The target is a DUF3471 domain-containing protein from Psychroserpens.

Target sequence: MDKTPPAEREELTLDADVLNTYMGTYEIQPGFNLAISVRDNKLYGVATGQGEVELFAAEKDKFFLKVVAAEINFTRNAEGSVESLTLFQGGQEMLGKKID

Starting minibinder sequence: SMIEEFRRRLKKAKKTIDDMMNDDEPKLRGVGEDLEELYEEGKRVYNKIKKNGLIKDDVEELIVIIRTLEMLAALQVHKFKYLKKLRKLEELN

Predicted starting complex, target first:
């Protein structure tokens, strides 16, 4: 369990090939998605109808936001492909299933 | 103007946060409290920009705060709408 404040957390630099595995559209609920994109070796989340927010790697498959205590963890299937993400915030979990 | 757009976006986020904090569900109130802390930081940066002008670092900081508020508020509003809808359906049975 990481107790480091968000703005002071060490971030990991991941290879572009690893970052590309997270790209996709993750359905939170019907009609509302979290899209994950890569640009300039940085990962971004975009909720339906909103602007992009940068995500920072704490480790492979585990990302955090810097301005608030929130984390996004990716889950892979047995073949090593990303199948879902989970947003952790305020003691709550929110699952997004990859749909593309 | 950019400053007025920042104000409008912060005000909209604050309204959503207040709704969450007034909800009967303790889980939503807890998330709302975390977002209110971020909103207060955003308000502080917004006031700094109003006083000092559109300094690059302050503008970039406020943009990240506002986008984060908007993203997390939208995610929680949609979750809350689903929980409320499910609760209402259970009451009809």

All structures described here, and all gains, losses and neutral effects, are computed rather than measured.

The first variant carries Glu70Ser in helix 3 of the binder, where the glutamate only grazes target Gln50. It scores below the starting design, which remains the parent, the best design so far on which each variant is built. Serine is just as marginal against Gln50, and binder Leu75 loses its contact with target Ile28. Serine's weaker preference for helices may contribute.

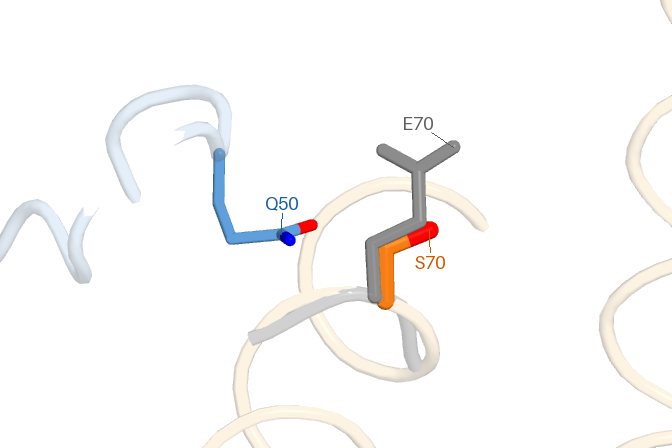
Glu70Ser beside target Gln50, with the old side chain in gray, the new one in orange and target residues in blue. Throughout, dashed lines are the polar contacts of just the one model drawn; the text follows the consensus of the predictions, so the two can differ.

Ala74Ile enlarges a helix 3 residue that rests against target Phe32 and Gln50. Predicted affinity is lower, and alanine stays. Isoleucine reaches the same two partners, while binder Leu75 again parts from target Ile28, suggesting that this much bulk disturbs the neighboring packing.

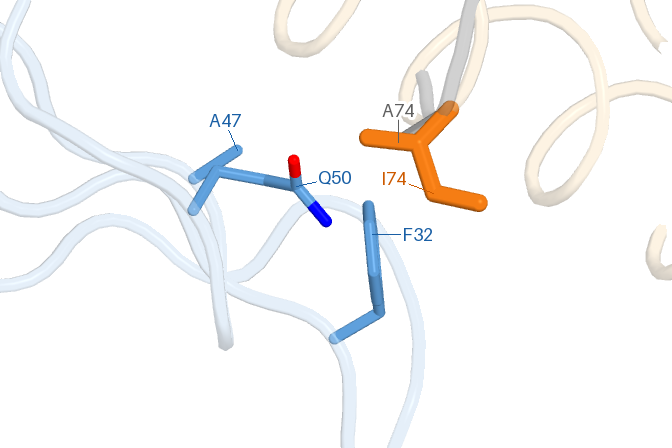
Ala74Ile with target Phe32, Ala47 and Gln50.

Thr68Leu/Gln76Leu replaces two polar residues of helix 3, which contact target Val67 and Met94, respectively. The pair is predicted to be severely damaging and is dropped. The binder can no longer be placed reliably on the target, so there are no new contacts to interpret, and neither mutation can be singled out.

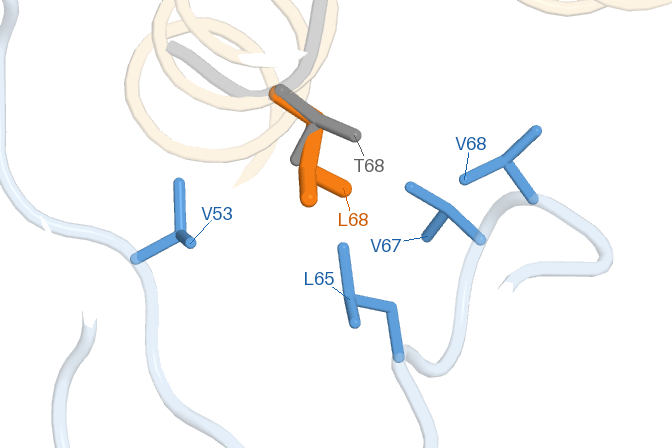
Thr68Leu with target Val53, Leu65, Val67 and Val68.

Val64His alters a helix 3 valine that lies against target Val67. The variant is far inferior by the score. Histidine makes only glancing contact with Val67, although binder Thr68 picks up target Val68. A polar ring is probably a poor substitute for an aliphatic side chain on this hydrophobic loop.

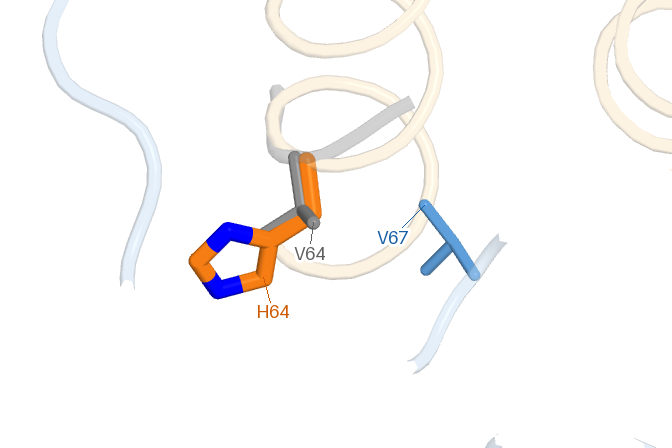
Val64His next to target Val67.

Glu70Gln/Lys79Thr changes the glutamate at the fringe of target Gln50 and a lysine, farther along helix 3, that leans on target Met94. It underperforms badly in silico. Both new residues keep those contacts, but binder Leu75 loses target Ile28. Removing the charges or putting a β-branched threonine in the helix could be responsible; the variant does not separate these effects.

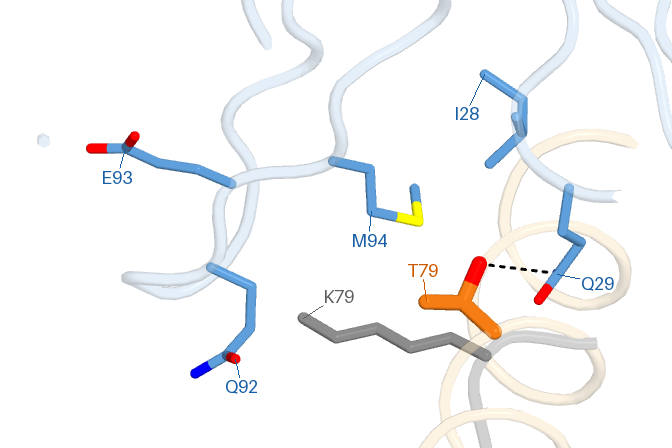
Lys79Thr with target Ile28, Gln29, Gln92, Glu93 and Met94.

In Leu72His/Lys79Gln, the helix 3 leucine being replaced sits among target Leu65, Leu87 and Gln89, and the lysine touches target Met94. Predicted affinity is much lower. His72 hydrogen-bonds to Gln89 and keeps Leu65, but trades Leu87 for target Val68, while Gln79 retains Met94 and hydrogen-bonds to target Gln29. Binder Arg67 and Thr68 gain target Gly51 and Val68, respectively, and binder Val31 loses target Gln92. The new hydrogen bonds may not repay the cost of putting a polar ring among hydrophobic residues, though Gln79 could share the blame.

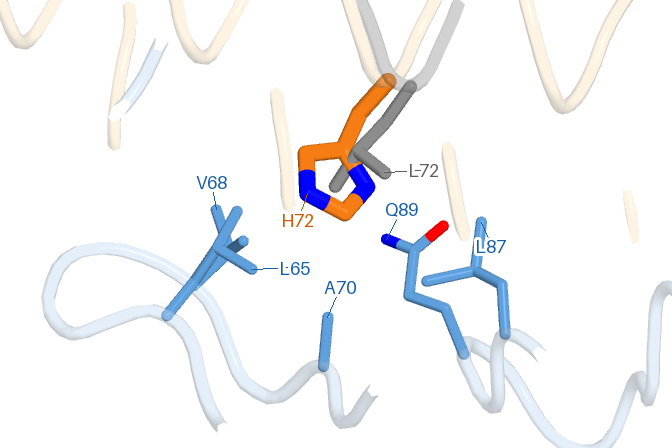
Leu72His among target Leu65, Val68, Ala70, Leu87 and Gln89.

Glu70Val puts a nonpolar residue where the glutamate skims target Gln50. It scores far below the parent, which is still the starting design. Valine makes fuller contact with Gln50, while binder Val31 loses target Gln92. The contacts do little to explain so large a drop; loss of the charge or of glutamate's support for the helix is a plausible cause.

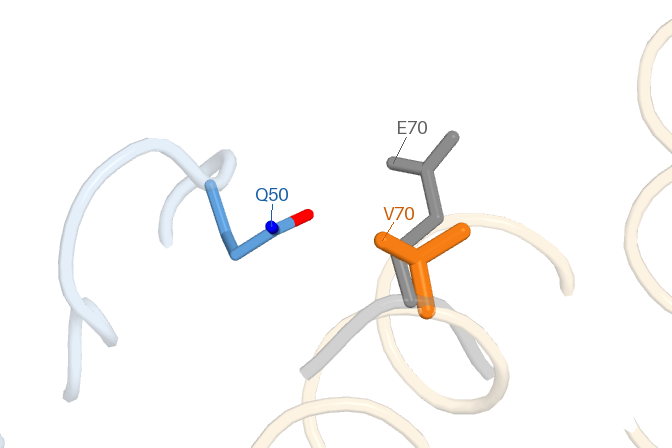
Glu70Val beside target Gln50.

Lys79His exchanges the lysine lying on target Met94 for an aromatic ring. The mutation is predicted to be advantageous, and this variant becomes the parent. His79 keeps Met94 and forms a backbone hydrogen bond with target Gln29, although binder Val31 and Leu72 lose target Gln92 and Gln89, respectively. The compact ring may fit between Met94 and Gln29 better than a flexible lysine. Gln79 also bonded to Gln29 in a much inferior double mutant, so such a bond is no guarantee of improvement.

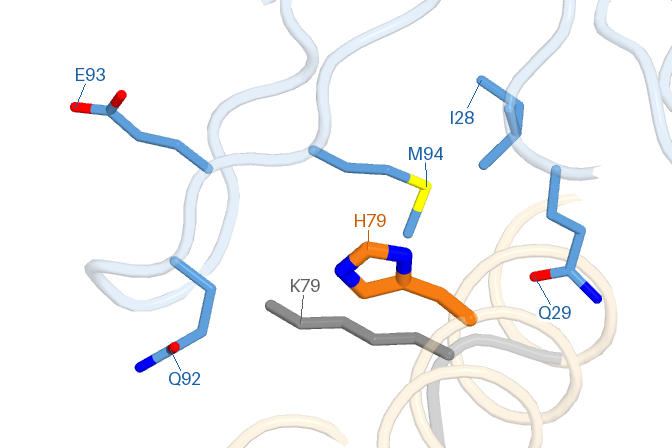
Lys79His with target Ile28, Gln29, Gln92, Glu93 and Met94.

Glu70Phe, made on the His79 parent, replaces the glutamate that brushes target Gln50. The variant is inferior by the score and is set aside. Despite its size, phenylalanine hardly engages Gln50. With serine and valine also unfavorable, glutamate seems to supply something other than direct packing.

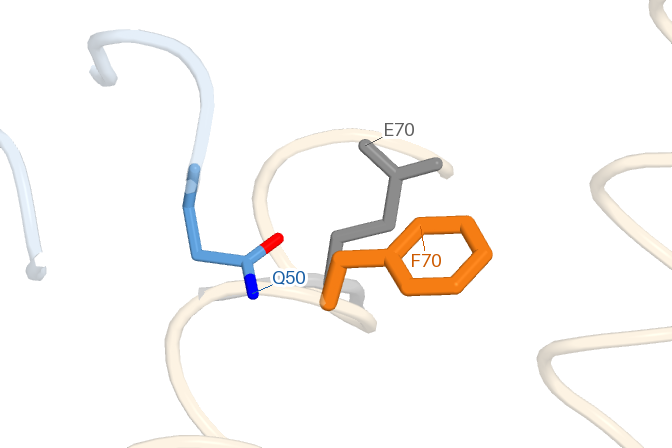
Glu70Phe beside target Gln50.

Ala13Ile lies in binder helix 1, where the alanine has no lasting contact with the target. It is predicted to be tolerated, with no clear gain, and is not carried forward. Isoleucine also stays off the interface, which probably accounts for the neutral result.

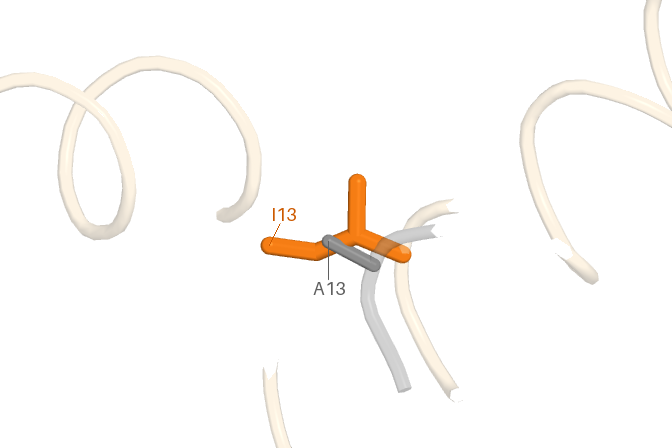
Ala13Ile, with no target residue near enough to draw.

Gln76Trp/His78Asn changes two residues of helix 3. In the parent, Gln76 touches target Met94 and hydrogen-bonds to target Gln89, while His78 rests on target Phe32 and has a backbone hydrogen bond with target Gln29. The variant outperforms the parent in silico, and both mutations are carried forward. Trp76 spreads across target Leu87, Gln89, Gln92, Glu93 and Met94 and preserves the bond to Gln89. Asn78 keeps Phe32, but neither it nor binder His79 now bonds to Gln29. An indole offers a broad nonpolar face and a hydrogen-bond donor, which plausibly suits this mixed strand surface, but neither mutation is tested alone.

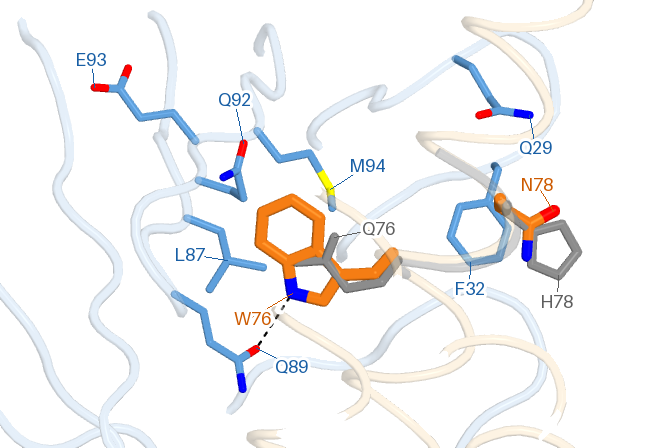
Gln76Trp/His78Asn with target Gln29, Phe32, Leu87, Gln89, Gln92, Glu93 and Met94.

Ala74Val modifies an alanine that, in the new parent, contacts target Gln50. Predicted affinity is essentially unchanged, so alanine is retained. Valine adds a contact with target Phe32 to no evident benefit. The site may have room for valine but not isoleucine, although the two are tested in different parents.

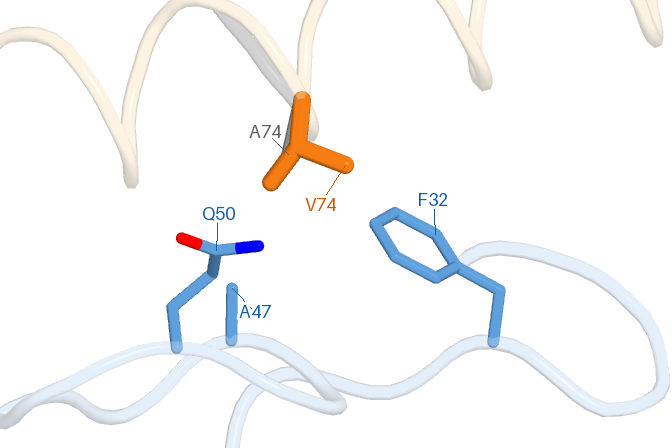
Ala74Val with target Phe32, Ala47 and Gln50.

Glu70Phe/Leu72Val replaces the glutamate bordering target Gln50 and shortens the leucine seated on target Leu65 and Leu87. The pair scores below the parent. Phe70 stays peripheral, and Val72 loses Leu87 and only grazes target Leu65, Val68 and Gln89. Binder Thr68 and Met71 gain target Val68 and Ala47, respectively. Valine may be too short for this site, but Glu70Phe was unfavorable alone and could explain the decline.

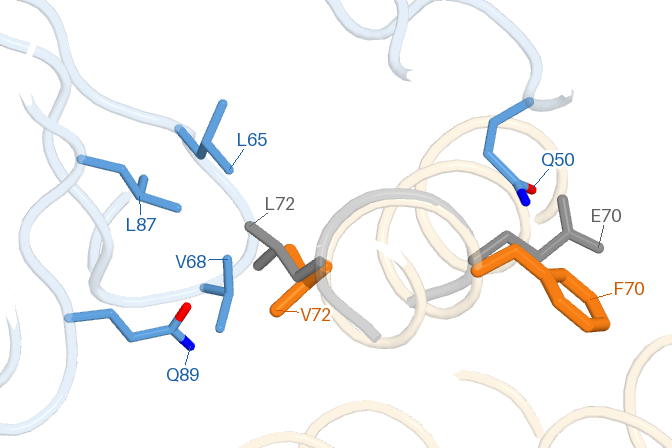
Glu70Phe/Leu72Val with target Gln50, Leu65, Val68, Leu87 and Gln89.

Gly42Ala/Arg87Lys affects binder helices 2 and 3 at positions with no persistent target partner. It scores level with the parent and is not kept. Neither new residue engages the target, consistent with the neutral outcome. Binder Val64 loses its contact with target Val67 at no apparent cost.

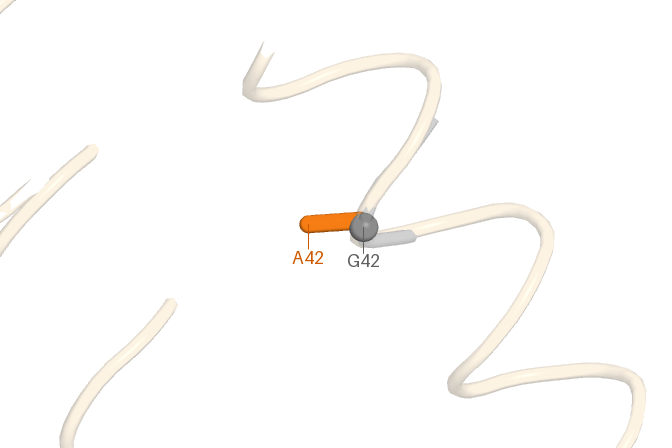
Gly42Ala, with no target residue close enough to show.

Val64Ile adds a carbon to the binder side chain that meets target Val67. The mutation is predicted to be tolerated, and the parent stands. Isoleucine maintains that contact. Set against the histidine result, this suggests that aliphatic character matters more here than exact size.

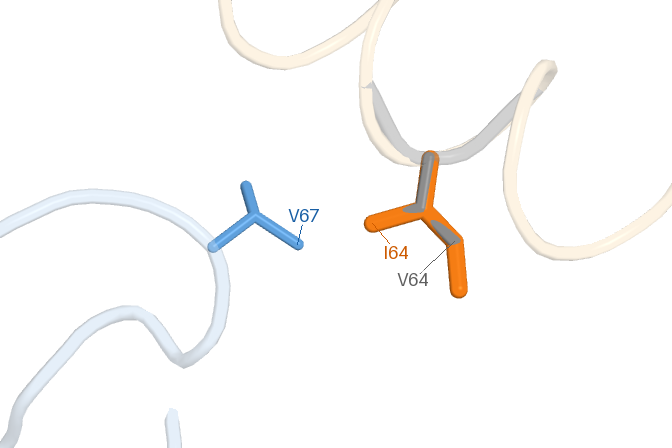
Val64Ile next to target Val67.

Arg67Ala trims a helix 3 arginine in faint contact with target Glu52 and Val53. The variant performs about as well as the parent in silico and is not adopted. Alanine remains at the margin of both residues. Despite their opposite charges, the arginine and Glu52 apparently contribute little as a pair.

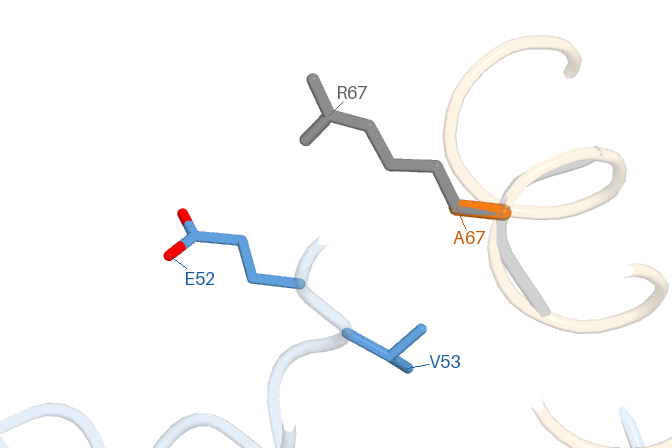
Arg67Ala near target Glu52 and Val53.

Leu72Phe/Ala74Val enlarges both the leucine on target Leu65 and Leu87 and the alanine on target Gln50. Predicted affinity is lower. Phe72 keeps its partners and adds target Ala70 and Gln89, and Val74 adds target Phe32. Binder Thr68 also reaches target Val68, and binder Met71 reaches target Val46 and Ala47. Since Ala74Val alone is neutral in this parent, phenylalanine is the likelier cause. Its rigid ring may fit less comfortably than leucine even while touching more of the target.

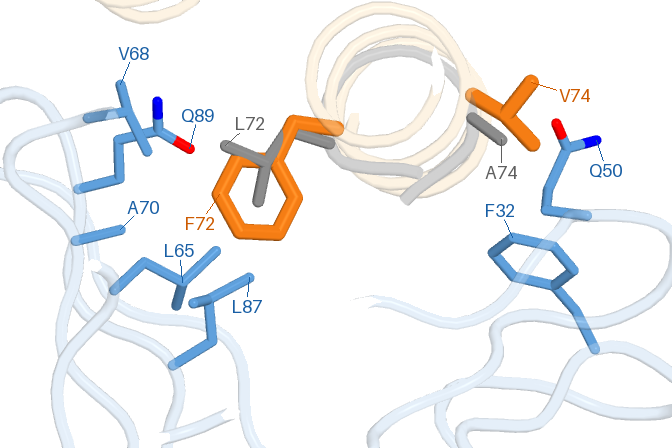
Leu72Phe/Ala74Val with target Phe32, Gln50, Leu65, Val68, Ala70, Leu87 and Gln89.

Leu35Tyr changes a helix 2 leucine that scarcely reaches target Gln89. It is predicted to be strongly damaging and is discarded. Tyrosine both lies against Gln89 and hydrogen-bonds to it, so the contacts alone do not explain the loss. The larger ring might disturb packing between the binder's helices or compete with binder Trp76 for Gln89.

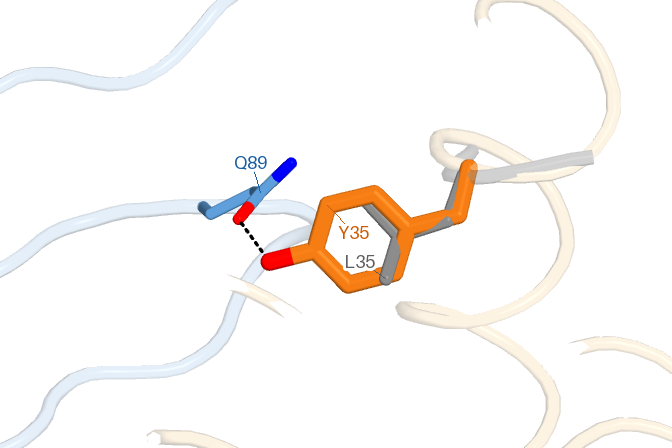
Leu35Tyr beside target Gln89.

The best design overall is Gln76Trp/His78Asn/Lys79His, which scores far above the starting design and has a confidently predicted interface.

Final sequence: SMIEEFRRRLKKAKKTIDDMMNDDEPKLRGVGEDLEELYEEGKRVYNKIKKNGLIKDDVEELIVIIRTLEMLAALWVNHFKYLKKLRKLEELN

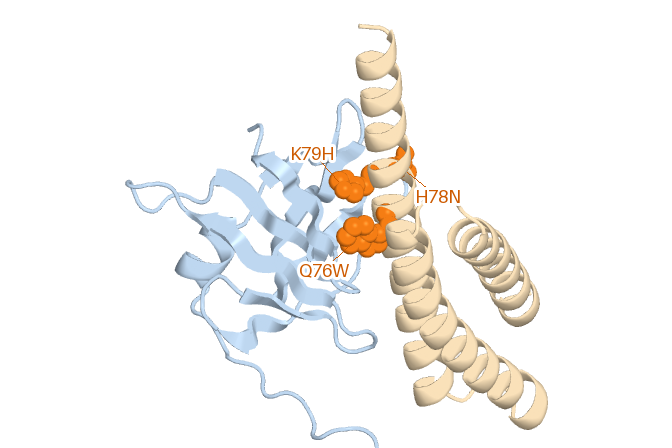
The whole final complex, with the target in pale blue, the binder in pale orange and the side chains of Gln76Trp/His78Asn/Lys79His as orange spheres.

The predictions favor a binder that presents a largely hydrophobic face of helix 3 to this target. At its center, binder Leu72 meets target Leu65 and Leu87, binder Met71 meets target Val53, and binder Leu75 covers target Phe32, Ala47 and Met94, though positions 71 and 75 are never varied. Histidine is favored at binder position 79, against target Met94. So is the pairing of a broad tryptophan at 76, across the target surface from Leu87 to Met94, with asparagine at 78.

Target Val67 is surrounded by binder Leu38, Val64, Ile65 and Thr68, and position 64 does best with an aliphatic residue, valine or isoleucine. Binder position 74 suits a small side chain, alanine or valine, and position 70 favors glutamate despite its slight contact. The edges of the modelled interface remain untested: binder Lys27 and Val31 touch target Gln92, binder Asp34 hydrogen-bonds to the backbone of target Gly90, and binder Tyr82 lies on target Gln29 and Pro30.

On the binder, the predictions argue against replacing Glu70, and against histidine at 64, isoleucine at 74, tyrosine at 35 and the Thr68Leu/Gln76Leu pair. Every variant that replaces Leu72 also scores lower, although each carries a second mutation. Extra contacts or hydrogen bonds are not sufficient grounds for keeping a mutation, since several variants gain them while predicted affinity falls.